User: What is the target?

Expert: A restriction endonuclease from Aquificaceae, or possibly one domain of it.

User: Here is its sequence: MFDPSKVRKERTEWRDLELSKRHREWGFHCPAVDIDFLMVEYYYGKPVAIIDYKRFTGSKNNTHPKSYEAISILADNSHIPFFVVYYYDNPWSFRLEPINNIAKKIFEKNKKRLNKCLTEREYVEFLYWLRGHKLSQEEKRILEGLNNTLPKHCKGNRDVL

And the starting binder, a nanobody: QVQLVESGGGLVQPGGRLRLSCAASGFTSDIIALQWYRQSPGTERELVAAIYILYDVTDYGDSVKGRFTISRDNAKTTVYLEMNSLKPEDTATYYCSAGSLLRNYWGRGTQVTVSS

Predicted starting complex, target first:
């Protein structure tokens, strides 16, 4: 039985760079890409979105790796959205960029809500919405406890991260 | 077992209207997309319209945007394609499709012919 809380283990401190390097040495026919986050529906573990996070560092030059084409094909064939999410953590804030066509349609339909610098509460509410079920009392409590303010770089211009 | 039955095709004059229906039976909660495709002889099958159920969004092919509308009856899992301002280039076999994460299911198709 799937239990995401029992399987969740952080591996953020290292990656086996030697294996990744060796893959590239096998030739241009063997490249591999990482999927950063695969969002799932809690009860059955069904995929509902792919998210790639980028830390906001003040730069406005946002080029995307060619690997996003492969991830977009996977997401499209699975009928799920692929987003890039720019984040800053003092306090937490988020900016969405839709990548595949499904994500672009979600973003456009919800443009007033999504095309802005999002507070932590607003972003987590969006993540909950992607799962497509009613909020539990626990989820409502979590949302109410989340920070709902923006960092300085968002304040005077909520539409720009 | 997923079954898809299209209806509503036929012969219509340019500028005319048609409504296609697709009755889906036997599918479970693993169906997350409902789509219409079309194919003319000698061409590849192309997406006409889609509903992505989980996210409640729709999409349309560029050549039909603004003229066609996809919708569904949530209670009966029937999907519709409302076709307005029909053109001869809309002549094709139209297929209903139901998508899961792993595969798409297809109907047998219904012919739409737009001719004066």
């Amino acid at each position: 039985m799937f239990d995401p809380s029992k399987v969740r283990k952080e591996r953020t401190e290292w990656r086996d760079l030697e294996l990744s390097k060796r893959h590239r040495e096998w030739g241009f026919h063997c490249p591999a890409v990482d999927i950063d986050f695969l969002m799932v529906e809690y009860y059955y573990g069904k995929p509902v979105a792919i998210i790639d996070y980028k830390r906001f560092t003040g730069s406005k030059n946002n080029t995307h790796p060619k690997s996003y084409e492969a991830i977009s094909i996977l997401a499209d064939n699975s009928h799920i959205p692929f987003f890039v999410v720019y984040y800053y953590d003092n306090p937490w804030s988020f900016r969405l960029e839709p990548i595949n066509n499904i994500a672009k349609k979600i973003f456009e339909k919800n443009k007033k809500r999504l095309n802005k610098c999002l507070t932590e509460r607003e972003y987590v509410e969006f993540l909950y919405w992607l799962r497509g079920h009613k909020l539990s009392q626990e989820e409502k409590r979590i949302l109410e406890g989340l920070n709902n303010t923006l960092p300085k770089h968002c304040k005077g211009n909520r539409d720009v991260l | 077992q997923v079954q898809l039955v299209e209806s509503g095709g036929g012969l219509v004059q340019p500028g005319g209207r048609l409504r296609l229906s697709c009755a889906a039976s036997g599918f479970t909660s693993d169906i997350i997309a409902l789509q219409w495709y079309r194919q003319s002889p000698g061409t590849e099958r192309e997406l006409v319209a889609a509903i992505y159920i989980l996210y409640d969004v729709t999409d349309y092919g560029d050549s039909v945007k603004g003229r066609f509308t996809i919708s569904r009856d949530n209670a009966k899992t029937t999907v519709y394609l409302e076709m307005n301002s029909l053109k001869p280039e809309d002549t094709a076999t139209y297929y209903c499709s139901a998508g899961s994460l792993l595969r798409n299911y297809w109907g047998r198709g219904t012919q739409v012919t737009v001719s004066s």

Where is the site?

Expert: It spans target loops around P47 and H79 and helical stretches around I106 and L130. Numbering is sequential along each chain, with no antibody scheme. Every structure and binding outcome here is predicted, not measured. We compare each variant with the template, the best design so far.

User: In CDR2, Y55 hydrogen-bonds to the target's V48 backbone and packs against its I80, P81, I102, I106 and L130. With Y55L, does the binder hold on any differently?

Expert: Yes, its predicted hold weakens, and no reliable pose emerges. Leucine is probably too small for this hydrophobic pocket, and it cannot make the hydrogen bond. The template stays.

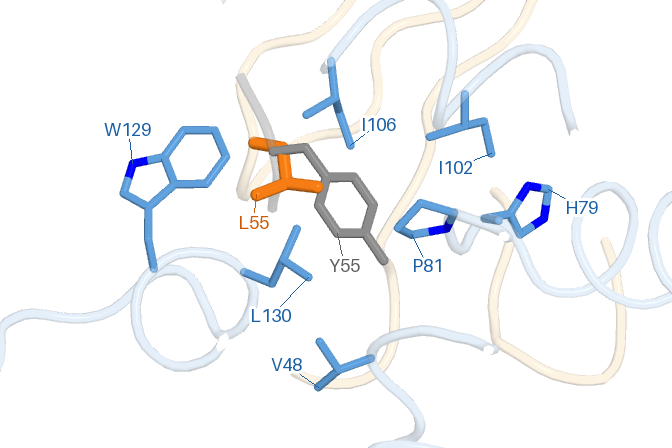
Y55L near target V48, P81 and L130, with the old side chain gray, the new one orange and target residues blue. Each close-up shows one of several predicted models, with close polar atoms joined by dashes; the discussion ignores those that don't recur across predictions.

User: What's the likely effect of Y55W, in that same pocket?

Expert: Likely a gain in binding. Tryptophan keeps the packing, adds target W129, and hydrogen-bonds to the backbone of L130 instead of V48. Although binder L54 loses touch with V48, the larger ring seems to fill the pocket better. This becomes the template.

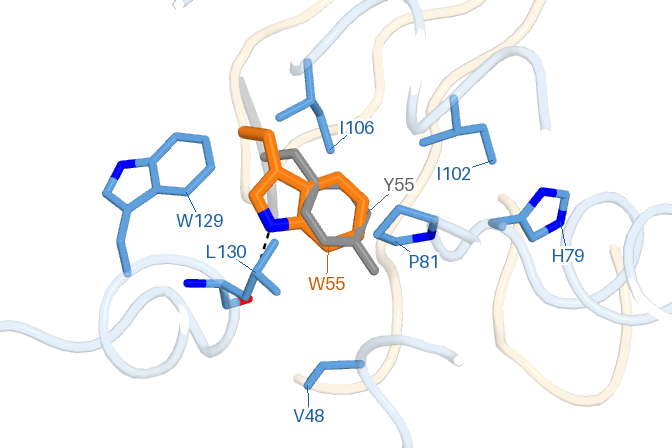
Y55W with target P81, I106, W129 and L130.

User: Next door, L54 only grazes target L130, R131 and G132. Should L54R be considered a gain-of-binding variant?

Expert: No, it is predicted to be neutral. Arginine rests against G132 but finds no charged partner, which suggests a peripheral position. We keep leucine.

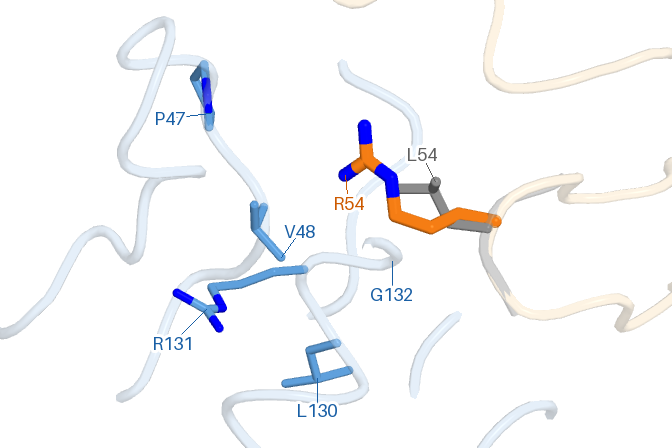
L54R beside target L130, R131 and G132.

User: In CDR3, S100 brushes target N77, S78 and H79. Does S100A reduce affinity?

Expert: No, predicted affinity is steady. Alanine touches the same residues just as lightly, so the hydroxyl appears dispensable. The template is unchanged.

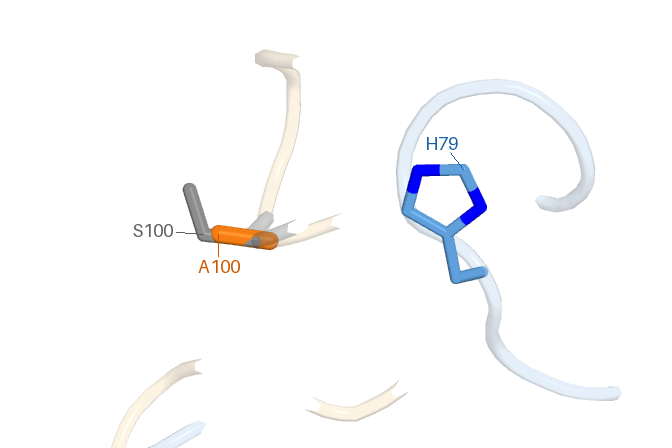
S100A near target H79.

User: Binder L101 lies against target K46, P47 and S78. If we combine S100A with L101I, does the hold change?

Expert: Yes, the modelled hold improves. Isoleucine keeps P47 and S78, and the A100 backbone now hydrogen-bonds to target H79. Binder L102 also gains packing against L74 and a backbone-to-backbone bond with N77. Beta-branched isoleucine may settle the loop. Since S100A alone is neutral, L101I seems to be needed, though it is not tried by itself. Both mutations join the template.

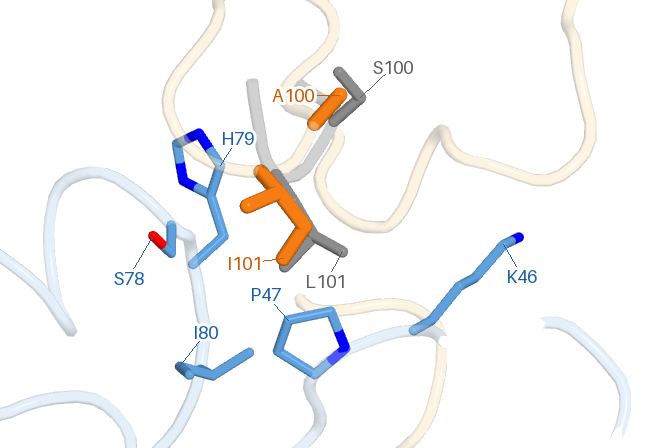
L101I and S100A with target P47, S78 and H79.

User: In CDR2, Y52 contacts target H79 and I102, while binder L102 sits against L74 and N77. What's the likely effect of Y52K with L102T?

Expert: Likely a large loss, with no dependable pose. Both mutations give up hydrophobic surface, and lysine adds charge, but we cannot tell which matters more. Neither is kept.

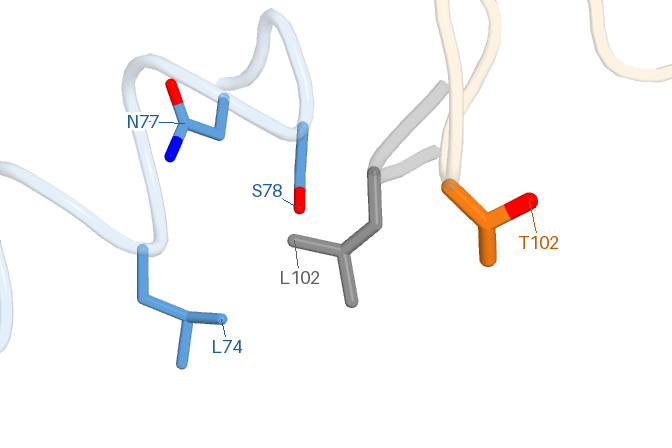
L102T laid onto the template's pose, near target L74, N77 and S78.

User: V57 in CDR2 nestles against target K105, I106 and K109. Is V57F a gain-of-binding variant?

Expert: No, predicted binding falls sharply. Phenylalanine keeps the two lysines but loses I106. Binder W55 loses target I102, and the D56 backbone loses its bond to K109, despite a few new contacts elsewhere. The ring probably crowds CDR2 away from the helix. Valine stays.

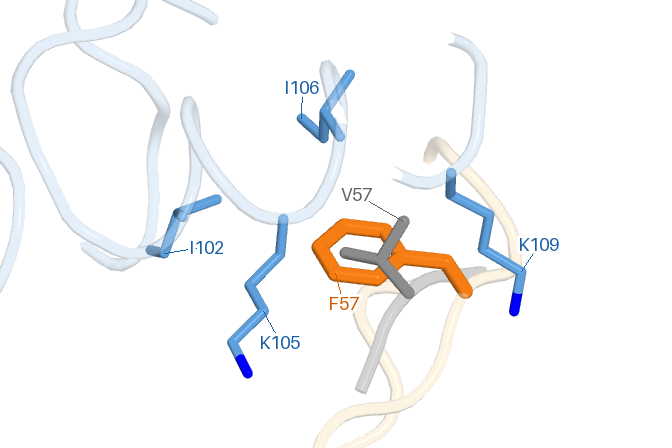
V57F against target I102, K105, I106 and K109.

User: Q35 in CDR1 hardly reaches target H79, and L54 now rests on G132. Does Q35L with L54H reduce affinity?

Expert: Yes, predicted affinity decreases. L35 packs against H79, but H54 has no stable contact, and the bond from binder A100 to H79 disappears. A new bond from binder D59 to target N101 apparently does not compensate. Either mutation could be responsible, and both are dropped.

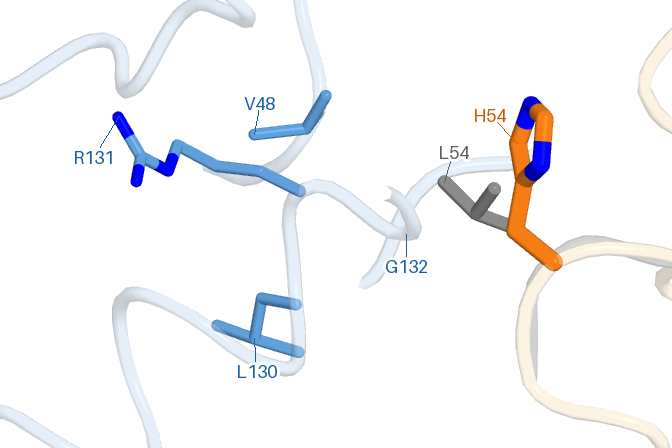
L54H near target L130, R131 and G132.

User: N104 in CDR3 hydrogen-bonds to target H79. With N104G, is the hold any different?

Expert: Yes, it is predicted to weaken. Glycine makes no lasting contact, and binder A100 and S29 lose their bonds to H79 and K46, respectively. Removing the amide and adding flexibility may loosen the loop. We keep asparagine.

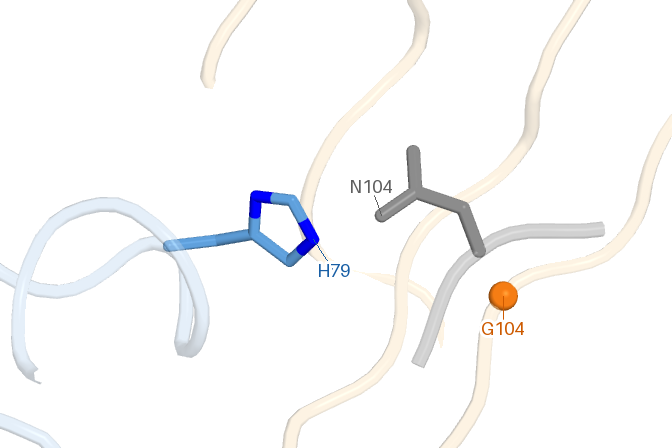
N104G beside target H79.

User: W55 occupies its pocket and bonds to the target's L130 backbone. What's the likely effect of W55Y in the current template?

Expert: Likely a loss. Tyrosine restores the bond to target V48 but gives up W129 and the L130 bond. The pocket again seems to prefer the larger ring, so tryptophan stays.

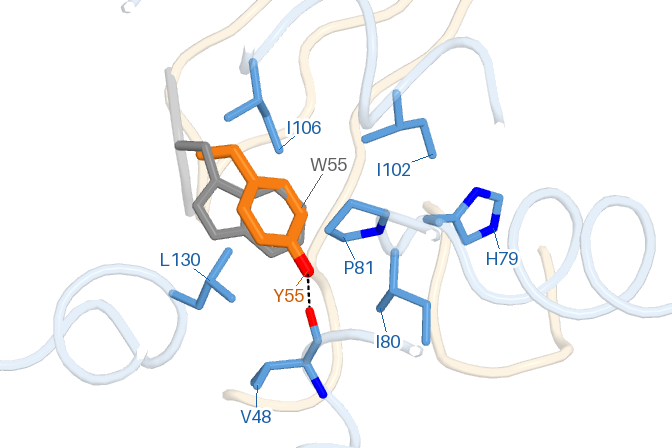
W55Y with target V48, I80, P81 and L130.

User: Binder R103 skims target N77 and H79, next to N104 with its H79 bond. Is R103M with N104E a gain-of-binding variant?

Expert: No, it shows a large predicted loss. E104 still bonds to H79, but M103 makes no stable contact, and the A100 bond to H79 and the S29 side-chain bond to K46 vanish. The shift toward negative charge may disturb CDR3, though neither mutation is isolated. The template stands.

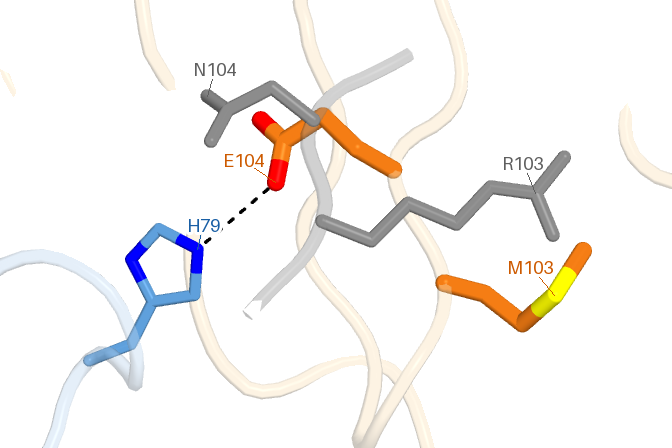
N104E and R103M near target H79.

User: Binder Q35 and T58 only graze target H79 and K105, respectively. Does Q35G with T58K reduce affinity?

Expert: Yes, modelled affinity drops. G35 loses its light contact, K58 still just brushes K105, and A100 loses its H79 bond. These small contact changes explain little, and glycine may act through the binder's own fold. Neither is adopted.

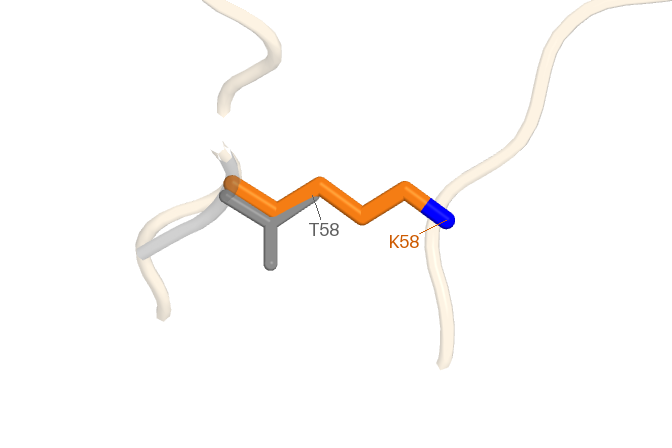
T58K, with no target residue close enough to be drawn.

User: I32 in CDR1 leans on target H79. If we swap in I32R, does the hold change?

Expert: Yes, it is predicted to strengthen. Arginine keeps H79, adds I80 and hydrogen-bonds to the target's P47 backbone. Binder S29 trades its K46 bonds for packing on Y44, D30 meets K46, and D59 bonds to target N101. The long side chain probably helps by offering both a nonpolar stem and a hydrogen-bonding tip. This is the new template.

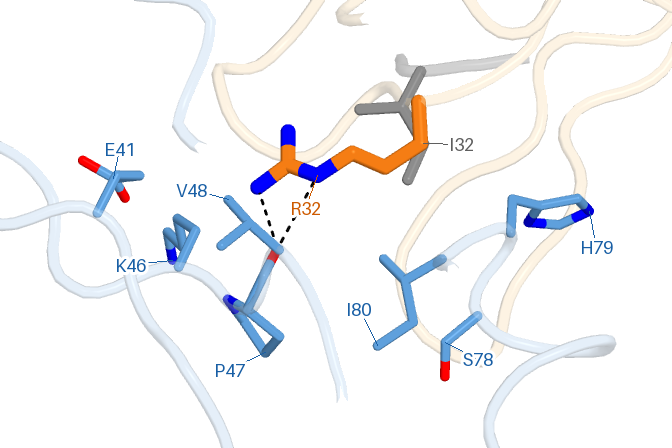
I32R among target P47, H79 and I80.

User: Binder L102 packs against target L74 and N77, with backbone bonds to N77 and S78, while R103 touches only lightly. What's the likely effect of L102S with R103S?

Expert: Likely a loss. Neither serine keeps a stable contact, and A100 loses its H79 bond. Leucine's packing may hold the backbone in bonding position, though R103S could contribute too. We keep both original residues.

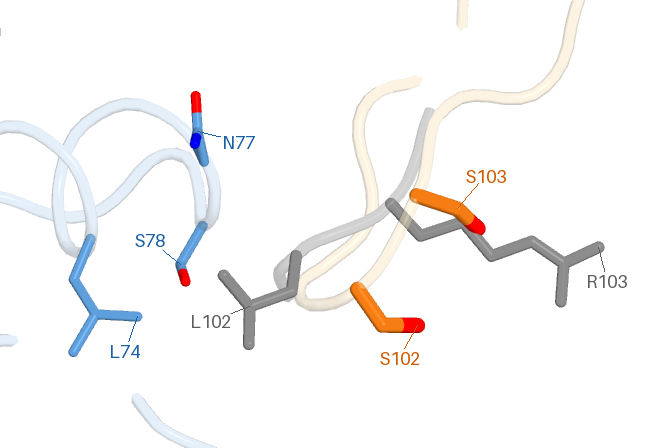
L102S and R103S near target L74, N77 and S78.

User: Y52 still contacts target H79 and I102. Should Y52H be considered a gain-of-binding variant?

Expert: No, it is predicted to lose binding. Histidine keeps only I102, and the bond from A100 to H79 goes. A smaller, more polar ring may suit this spot less well. Tyrosine stays.

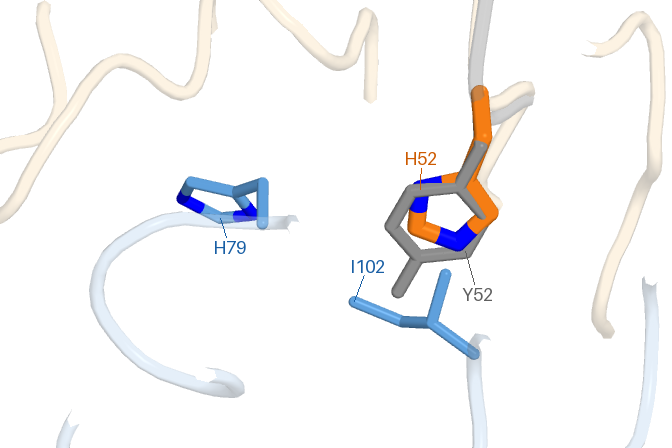
Y52H with target H79 and I102.

User: Does Y52F, replacing the same tyrosine, reduce affinity?

Expert: No, predicted affinity is about the same. Phenylalanine also keeps only target I102, so lost H79 packing cannot by itself explain the histidine result. A hydrophobic ring seems to matter more than the hydroxyl. The template is unchanged.

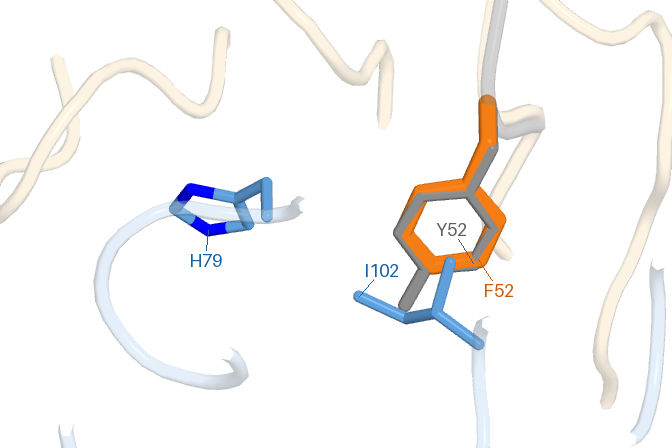
Y52F with target H79 and I102.

User: Which design is best overall?

Expert: The one carrying I32R, Y55W, S100A and L101I. It has a confidently modelled interface and is predicted to bind far better than the start.

Its sequence is: QVQLVESGGGLVQPGGRLRLSCAASGFTSDIRALQWYRQSPGTERELVAAIYILWDVTDYGDSVKGRFTISRDNAKTTVYLEMNSLKPEDTATYYCSAGAILRNYWGRGTQVTVSS

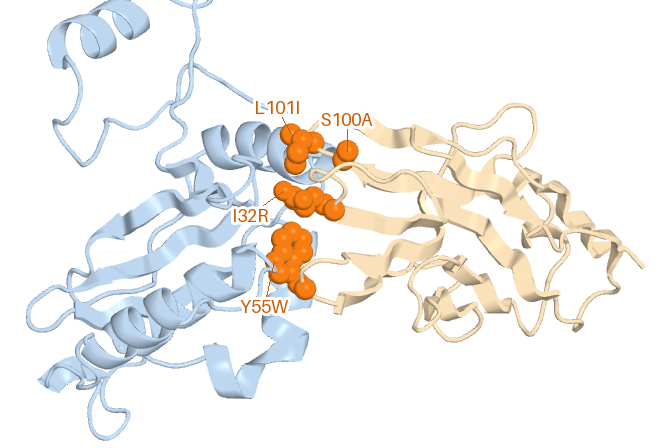
The final complex, with the target pale blue, the binder pale orange and side chains that differ from the start as orange spheres.

User: What does this target want from a binder?

Expert: In CDR2, the predictions favor tryptophan at 55 for the hydrophobic pocket, a tyrosine or phenylalanine ring at 52, and compact valine at 57. Binder D56 and D59 form salt bridges with target K109 and K105, though neither is varied.

Around target H79, they favor arginine at binder position 32, reaching the P47 backbone, and a CDR3 with A100, I101, L102 and N104, combining hydrophobic packing with hydrogen bonds. The A100 backbone bond to H79 is a useful sign of fit, as it disappears in many weaker variants.

They disfavor smaller side chains at 55, phenylalanine's bulk at 57, histidine at 52 and glycine at 104. Changes at 35, 102 and 103 also fare poorly, but these appear only in pairs, so their individual cost is uncertain.